Target, a cold-shock protein from Hyphomicrobiales: MCKGTVKHYDGRKGVGIVIPDNGGKDLIIDIKALDRAGLGSPAIGQTLEFDVETDRHGREFAVSLRLT

Starting antibody Fv, with heavy (HC) and light (LC) chains each numbered sequentially: VH: QVQLPESGPRLVKPSETLSLTCSVSGESISSGDAEWTWIRQHPGKGLEWIGNIDSSGDTNYSPSLKTRLTISIDTSKNQFYLRLNSATAADTAVYYCARRYLEHSDDEPFLYYISVWGQGTTVTVSS VL: DIVMTQSPLSLPVTPGEPASISCRSSQSFLDSDGSLNLDWYLQKPGQSPQLLIYLLSILDSGVPDRFSGSGSGTYFTLKISRVEAEDVGVYYCMQDVDDIFTFGQGTKVEIK

Backbone model:
């Protein structure tokens, strides 16, 4: 669906940041989305495919993570 | 909607204790999802973090203030408190209480940032 | 002790033009699990501070996409692609390292 590149991963908080290829806003990756995908901690610069979900506060997250 | 009014004496004499109360409304202080925070702003200057406390009573204090500083919480009153002993003119500031981190759903991680700020109260330390 | 140094401290701007604010941490290696929590806050005239950006580059809900954050290591940048009159105020970076929170000195953005 969407593709992007891992910009940062905070192992302490279990969250990361992905930059969408389409030039949109940076998105949050949470460790639960990585766990559901069977992925370990991502490397900075790693490419992923994902869907975007919006929570009840309007925050956008990368979900359904897949390797490219 | 969460609100965080600050209250307490606006004038404190040098060497006395600066005491403030933050009354939390719109959210239970005992939820466990927040760090309740004190921040101050000196006249014509920037922001300085003082310390925080969680619903379990665990505190983190600014190293520069730690020896004079006590932050406490009363979950039954939905309030948390600042006490700064041995006040000096350098403690003159606007004092904010704040809520650190955001409410999350069961499927989302804890994300840490200051989500709500009080309106601020001016405390002057002067003879 | 960590010092967060902002530059410039005063930034007069013309509406419609870009603006850039930097923030530098005095501590070059902050913890072993590798991540820096860097936030940006805006204090508009007569108001309490409000969140703009957290986790380095994530915009708070309702923040326009003309704002962006970037950086790594000890050097971080807030950019406004096209300044609007409502963007005036004092901008603060803030870093959380080992549960100690340190603000930069603030950058006053004002219309010239």

Every structure and binding effect described here was computed, not measured.

## Step 1: LC I58L

With LC I58L, predicted binding deteriorated relative to the starting design. LC Ile58, in CDR-L2, had packed against target Ile17, Asp26, Leu27 and Ile28. The leucine variant could not be placed reliably, so it is only an inference that this patch prefers isoleucine's branching. The starting design remained the parent.

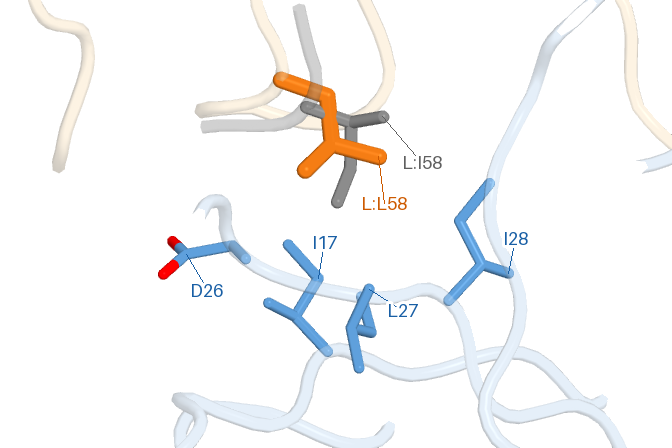
LC I58L beside target Ile17, Asp26, Leu27 and Ile28, with the old side chain gray, the new one orange and the target blue. Here and below, any dashes link polar atoms that lie close in one sampled model; only those that persist from model to model count as bonds in the text.

## Step 2: HC S105Y

HC S105Y was predicted to tighten the hold on the target. The serine, in CDR-H3, had made no lasting contact. Tyrosine reached a target helix, packing on Ile31, Lys32 and Asp35 and hydrogen-bonding to Asp35, a good use of a large ring with a polar tip. HC Glu103 also gained a salt bridge to target Lys32. This became the parent.

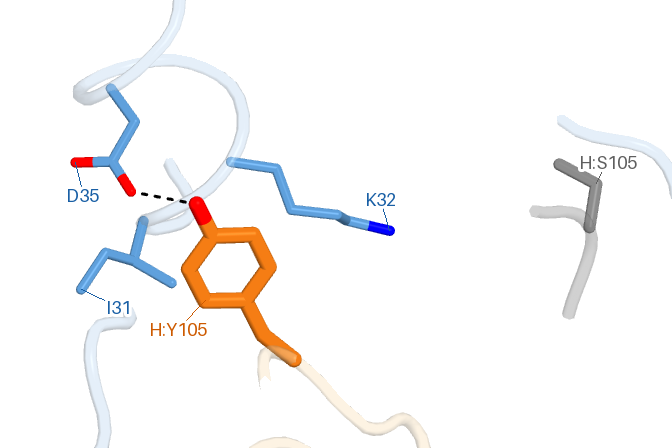
HC S105Y with target Ile31, Lys32 and Asp35, the old binder superposed on the new pose.

## Step 3: HC Y105I/LC I58W

With HC Y105I/LC I58W, the modelled binder gripped the target far worse. No trustworthy pose emerged. Isoleucine cannot supply the hydrogen bond to target Asp35, and tryptophan may be too bulky for the patch around target Ile17, but their effects could not be separated. Neither was kept.

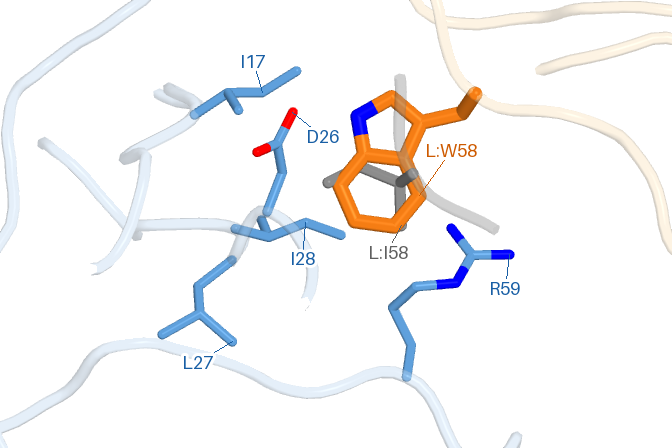
LC I58W with target Ile17, Asp26, Leu27, Ile28 and Arg59.

## Step 4: HC D33E/F110Y

With HC D33E/F110Y, the modelled complex seemed more tightly bound. In CDR-H1, the longer glutamate formed a salt bridge to target Arg56, where aspartate had made no stable contact. In CDR-H3, tyrosine preserved phenylalanine's packing on target Lys13, Val15 and Asp30, while adding contact with Lys32 and a hydrogen bond to Asp30. Either swap could have helped, and both entered the parent.

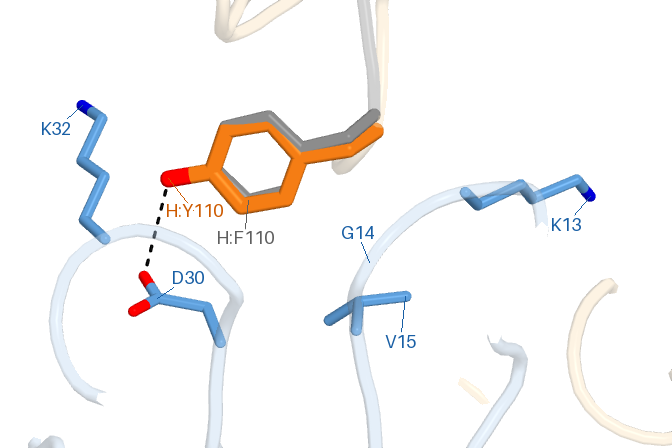
HC F110Y with target Lys13, Gly14, Val15, Asp30 and Lys32.

## Step 5: HC E33D/Y105S

Following HC E33D/Y105S, the binder was predicted to bind more weakly. The shorter side chains only grazed target Arg56 and Lys32, giving up the Arg56 salt bridge and tyrosine's hold on the helix. HC Glu103 lost its bridge to target Lys32 too. This fitted step 2, although the two reversions were not separated. The parent stood.

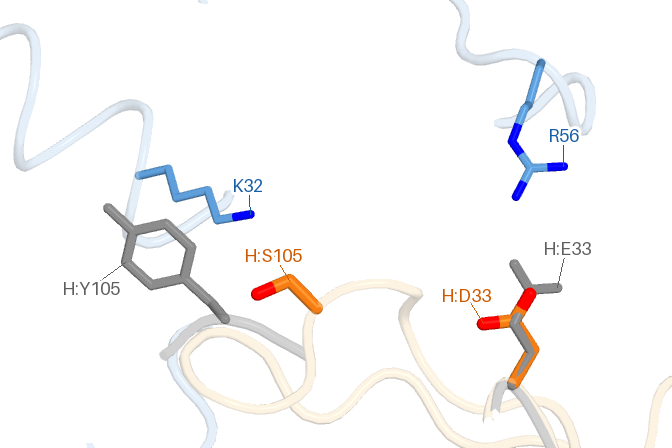
HC E33D/Y105S with target Lys32 and Arg56, the old binder superposed on the new pose.

## Step 6: HC L111I/S115D

For HC L111I/S115D, computed binding showed a gain over the parent. Both positions lie in CDR-H3. Leucine had only skimmed the target, whereas isoleucine packed on Val15, Ile28 and Phe61, a hydrophobic patch on the target's strands. HC Tyr101 also gained a hydrogen bond to target His57. Neither residue at HC 115 made steady contact, so better packing is the plausible explanation, though it was not isolated. Both swaps were carried forward.

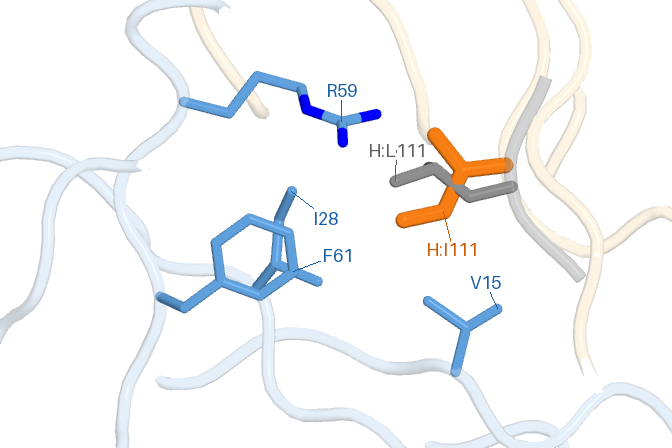
HC L111I with target Val15, Ile28, Arg59 and Phe61.

## Step 7: HC E103Y/LC G34E

With HC E103Y/LC G34E, predicted binding declined. HC Glu103 had bridged target Lys32 and Arg59, despite lying near the like-charged Asp55. Tyrosine instead hydrogen-bonded to target Asp55 and packed on Phe61, perhaps a poor trade for the charge pairing. LC Glu34, replacing a CDR-L1 glycine with no steady contact, merely brushed target Asp10. Both swaps were dropped.

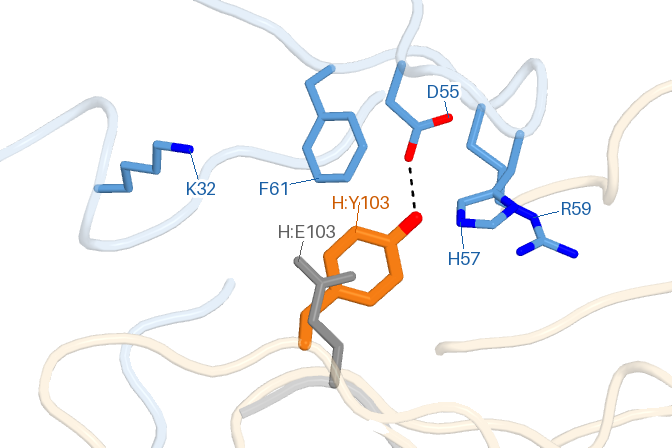
HC E103Y with target Lys32, Asp55, His57, Arg59 and Phe61.

## Step 8: LC L55M

LC L55M was expected to loosen the hold greatly. Methionine packed on target Val15 and Ile28 just as this CDR-L2 leucine had, so the local contacts did not explain the result. The flexible side chain may have unsettled CDR-H3, where HC Glu103, Tyr110 and Ile111 lost interactions with target Arg59, Lys32 and Phe61, respectively. Leucine stayed.

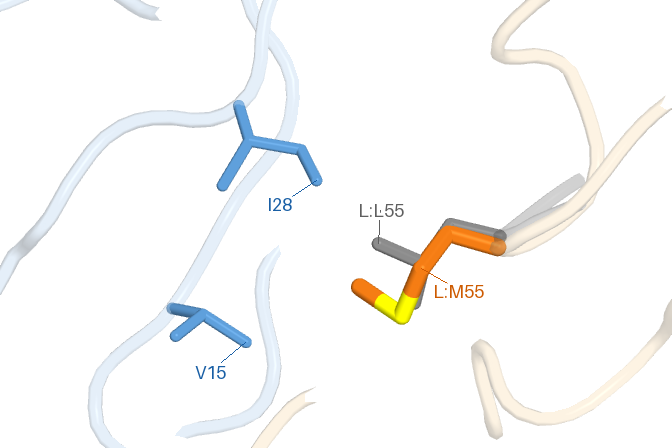
LC L55M with target Val15 and Ile28.

## Step 9: HC Y101H/H104R

With HC Y101H/H104R, the modelled grip was worse. HC Tyr101, in CDR-H3, had both packed on and hydrogen-bonded to target His57, whereas the smaller histidine scarcely reached His57 or Arg59. HC 104 had no steady contact before or after, and the bridge from HC Glu103 to target Lys32 disappeared. The parent was unchanged.

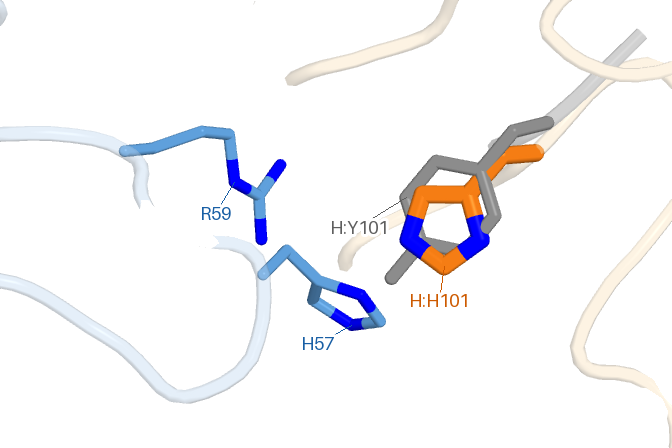
HC Y101H with target His57 and Arg59.

## Step 10: HC Y101H

With HC Y101H alone, the predicted complex seemed much more loosely bound. The same interactions with target His57 and Lys32 were lost, suggesting that tyrosine's reach mattered. HC Arg104 may have softened the loss in step 9, but it made no steady contact that would explain how. Tyrosine was retained.

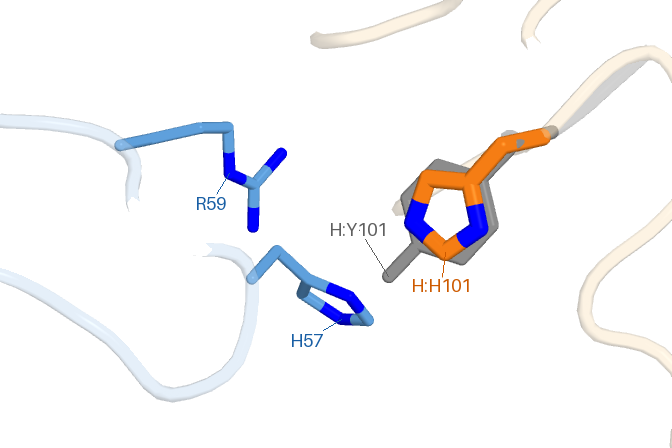
HC Y101H with target His57 and Arg59.

## Step 11: HC P109I/LC G34E

Following HC P109I/LC G34E, computed binding was weaker. Isoleucine packed on target Asp30, Ile31 and Lys32, where the parent's proline had no steady contact, and LC Glu34 grazed target His8, Tyr9 and Asp10. However, HC Tyr101 let go of target His57 and HC Glu103 of Lys32. Proline may have held CDR-H3 in shape, though LC G34E could also have contributed. Neither was adopted.

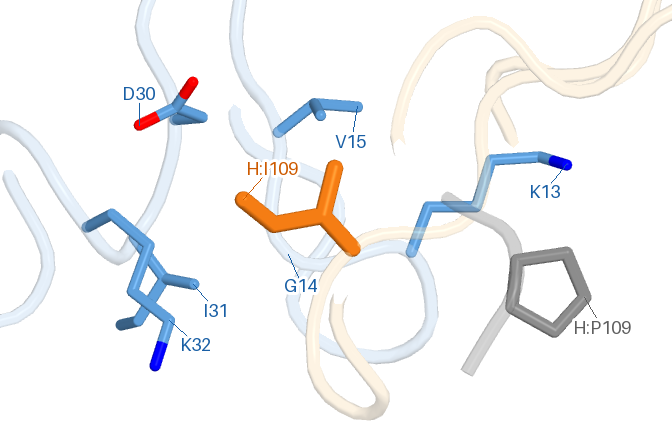
HC P109I with target Lys13, Gly14, Val15, Asp30, Ile31 and Lys32, the old binder superposed on the new pose.

## Step 12: HC Y110F

For HC Y110F, the prediction was a large loss relative to the parent. Removing just the hydroxyl eliminated hydrogen bonds to target Asp30 and Lys32, and the ring retained only glancing contact with Lys13 and Val15. HC Tyr105 also lost its packing on the helix. The hydroxyl appeared to anchor this stretch of CDR-H3, and tyrosine stayed.

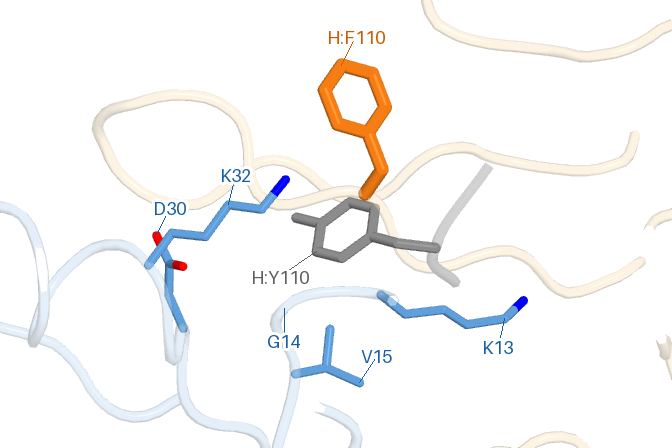
HC Y110F with target Lys13, Gly14, Val15, Asp30 and Lys32.

## Step 13: HC Y101D/Y110F

With HC Y101D/Y110F, predicted binding deteriorated sharply. The pose was too uncertain to interpret. The pair removed the ring that had met target His57 and the hydroxyl that had met Asp30 and Lys32. Since HC Y110F was already costly alone, aspartate's share was unclear. Both were discarded.

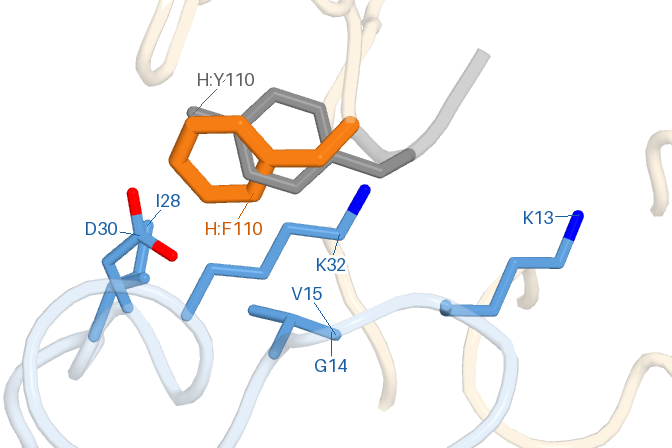
HC Y110F with target Lys13, Gly14, Val15, Ile28, Asp30 and Lys32.

## Step 14: LC S57M

LC S57M was predicted to slacken the hold considerably. This CDR-L2 serine had hydrogen-bonded to target Asp26, while methionine packed on Lys7 and Ile17 instead. HC Tyr110, HC Ile111 and LC Asn37 also lost contacts, suggesting that the extra bulk shifted the interface. Serine was kept.

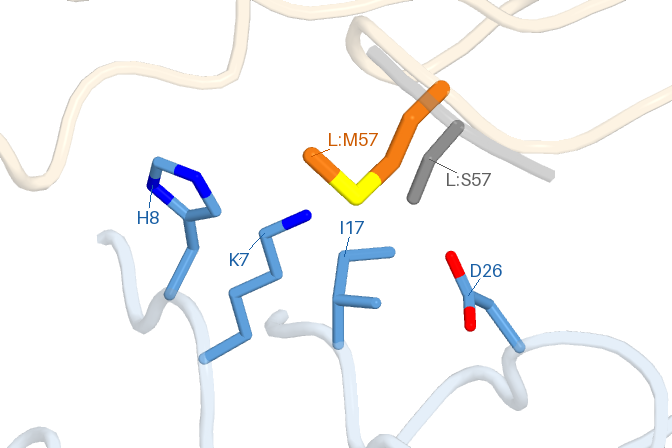
LC S57M with target Lys7, His8, Ile17 and Asp26.

## Step 15: HC E33D/Y110F

With HC E33D/Y110F, the modelled binder gripped far worse. HC Asp33 actually formed a salt bridge to target Arg56, which the parent's glutamate by then hardly touched. HC Phe110 packed on target Gly14, Val15 and Asp30 but lacked the hydrogen bonds, and HC Tyr105 again lost Ile31 and Lys32 of the target. As in step 12, the missing hydroxyl was the likely cause. The parent was retained.

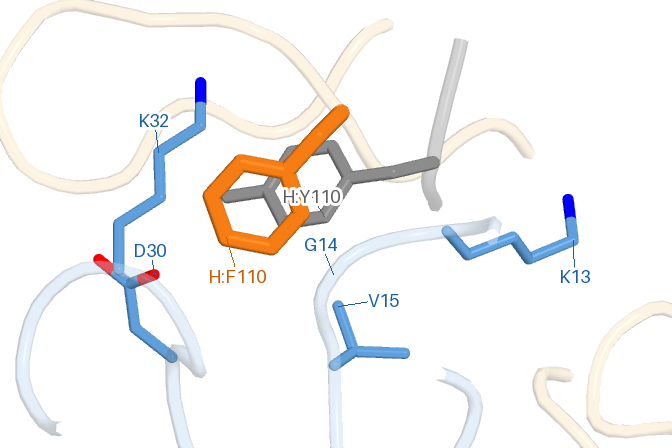
HC Y110F with target Lys13, Gly14, Val15, Asp30 and Lys32.

## The resulting design

The best design came from step 6 and carried HC D33E/S105Y/F110Y/L111I/S115D with an unchanged LC. Its interface was confidently modelled, and it was predicted to bind far better than the start.

Its sequence: VH: QVQLPESGPRLVKPSETLSLTCSVSGESISSGEAEWTWIRQHPGKGLEWIGNIDSSGDTNYSPSLKTRLTISIDTSKNQFYLRLNSATAADTAVYYCARRYLEHYDDEPYIYYIDVWGQGTTVTVSS VL: DIVMTQSPLSLPVTPGEPASISCRSSQSFLDSDGSLNLDWYLQKPGQSPQLLIYLLSILDSGVPDRFSGSGSGTYFTLKISRVEAEDVGVYYCMQDVDDIFTFGQGTKVEIK

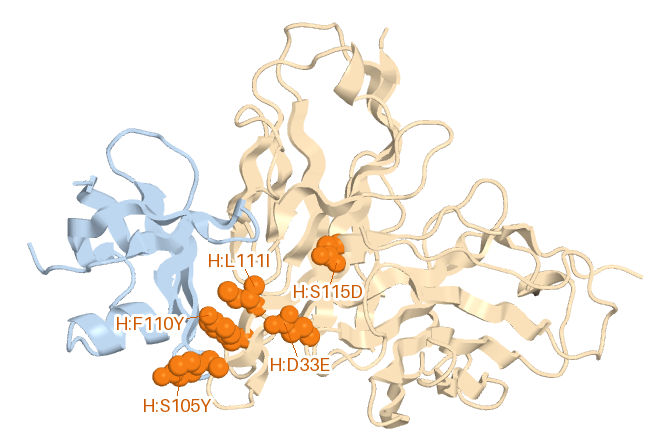
The whole final complex, target pale blue and binder pale orange, with side chains that differ from the start as orange spheres.

The predictions favored CDR-H3 tyrosines that both pack and hydrogen-bond: HC Tyr101 at target His57, HC Tyr105 at the Ile31–Asp35 helix, and HC Tyr110 at Asp30 and Lys32. They also appeared to favor an acid at HC 103, between target Lys32 and Arg59. The target's hydrophobic strand residues Val15, Ile17, Ile28 and Phe61 suited branched aliphatics at HC 111, LC 55 and LC 58, while its Asp26 suited a small hydrogen-bond donor at LC 57. Evidence for HC Glu33 and Asp115 was thinner.

The models argued against removing the HC 110 hydroxyl, shortening the tyrosines, or putting methionine at LC 55 or 57. Even leucine for LC Ile58 fared poorly, and new local contacts often came at the expense of established ones elsewhere.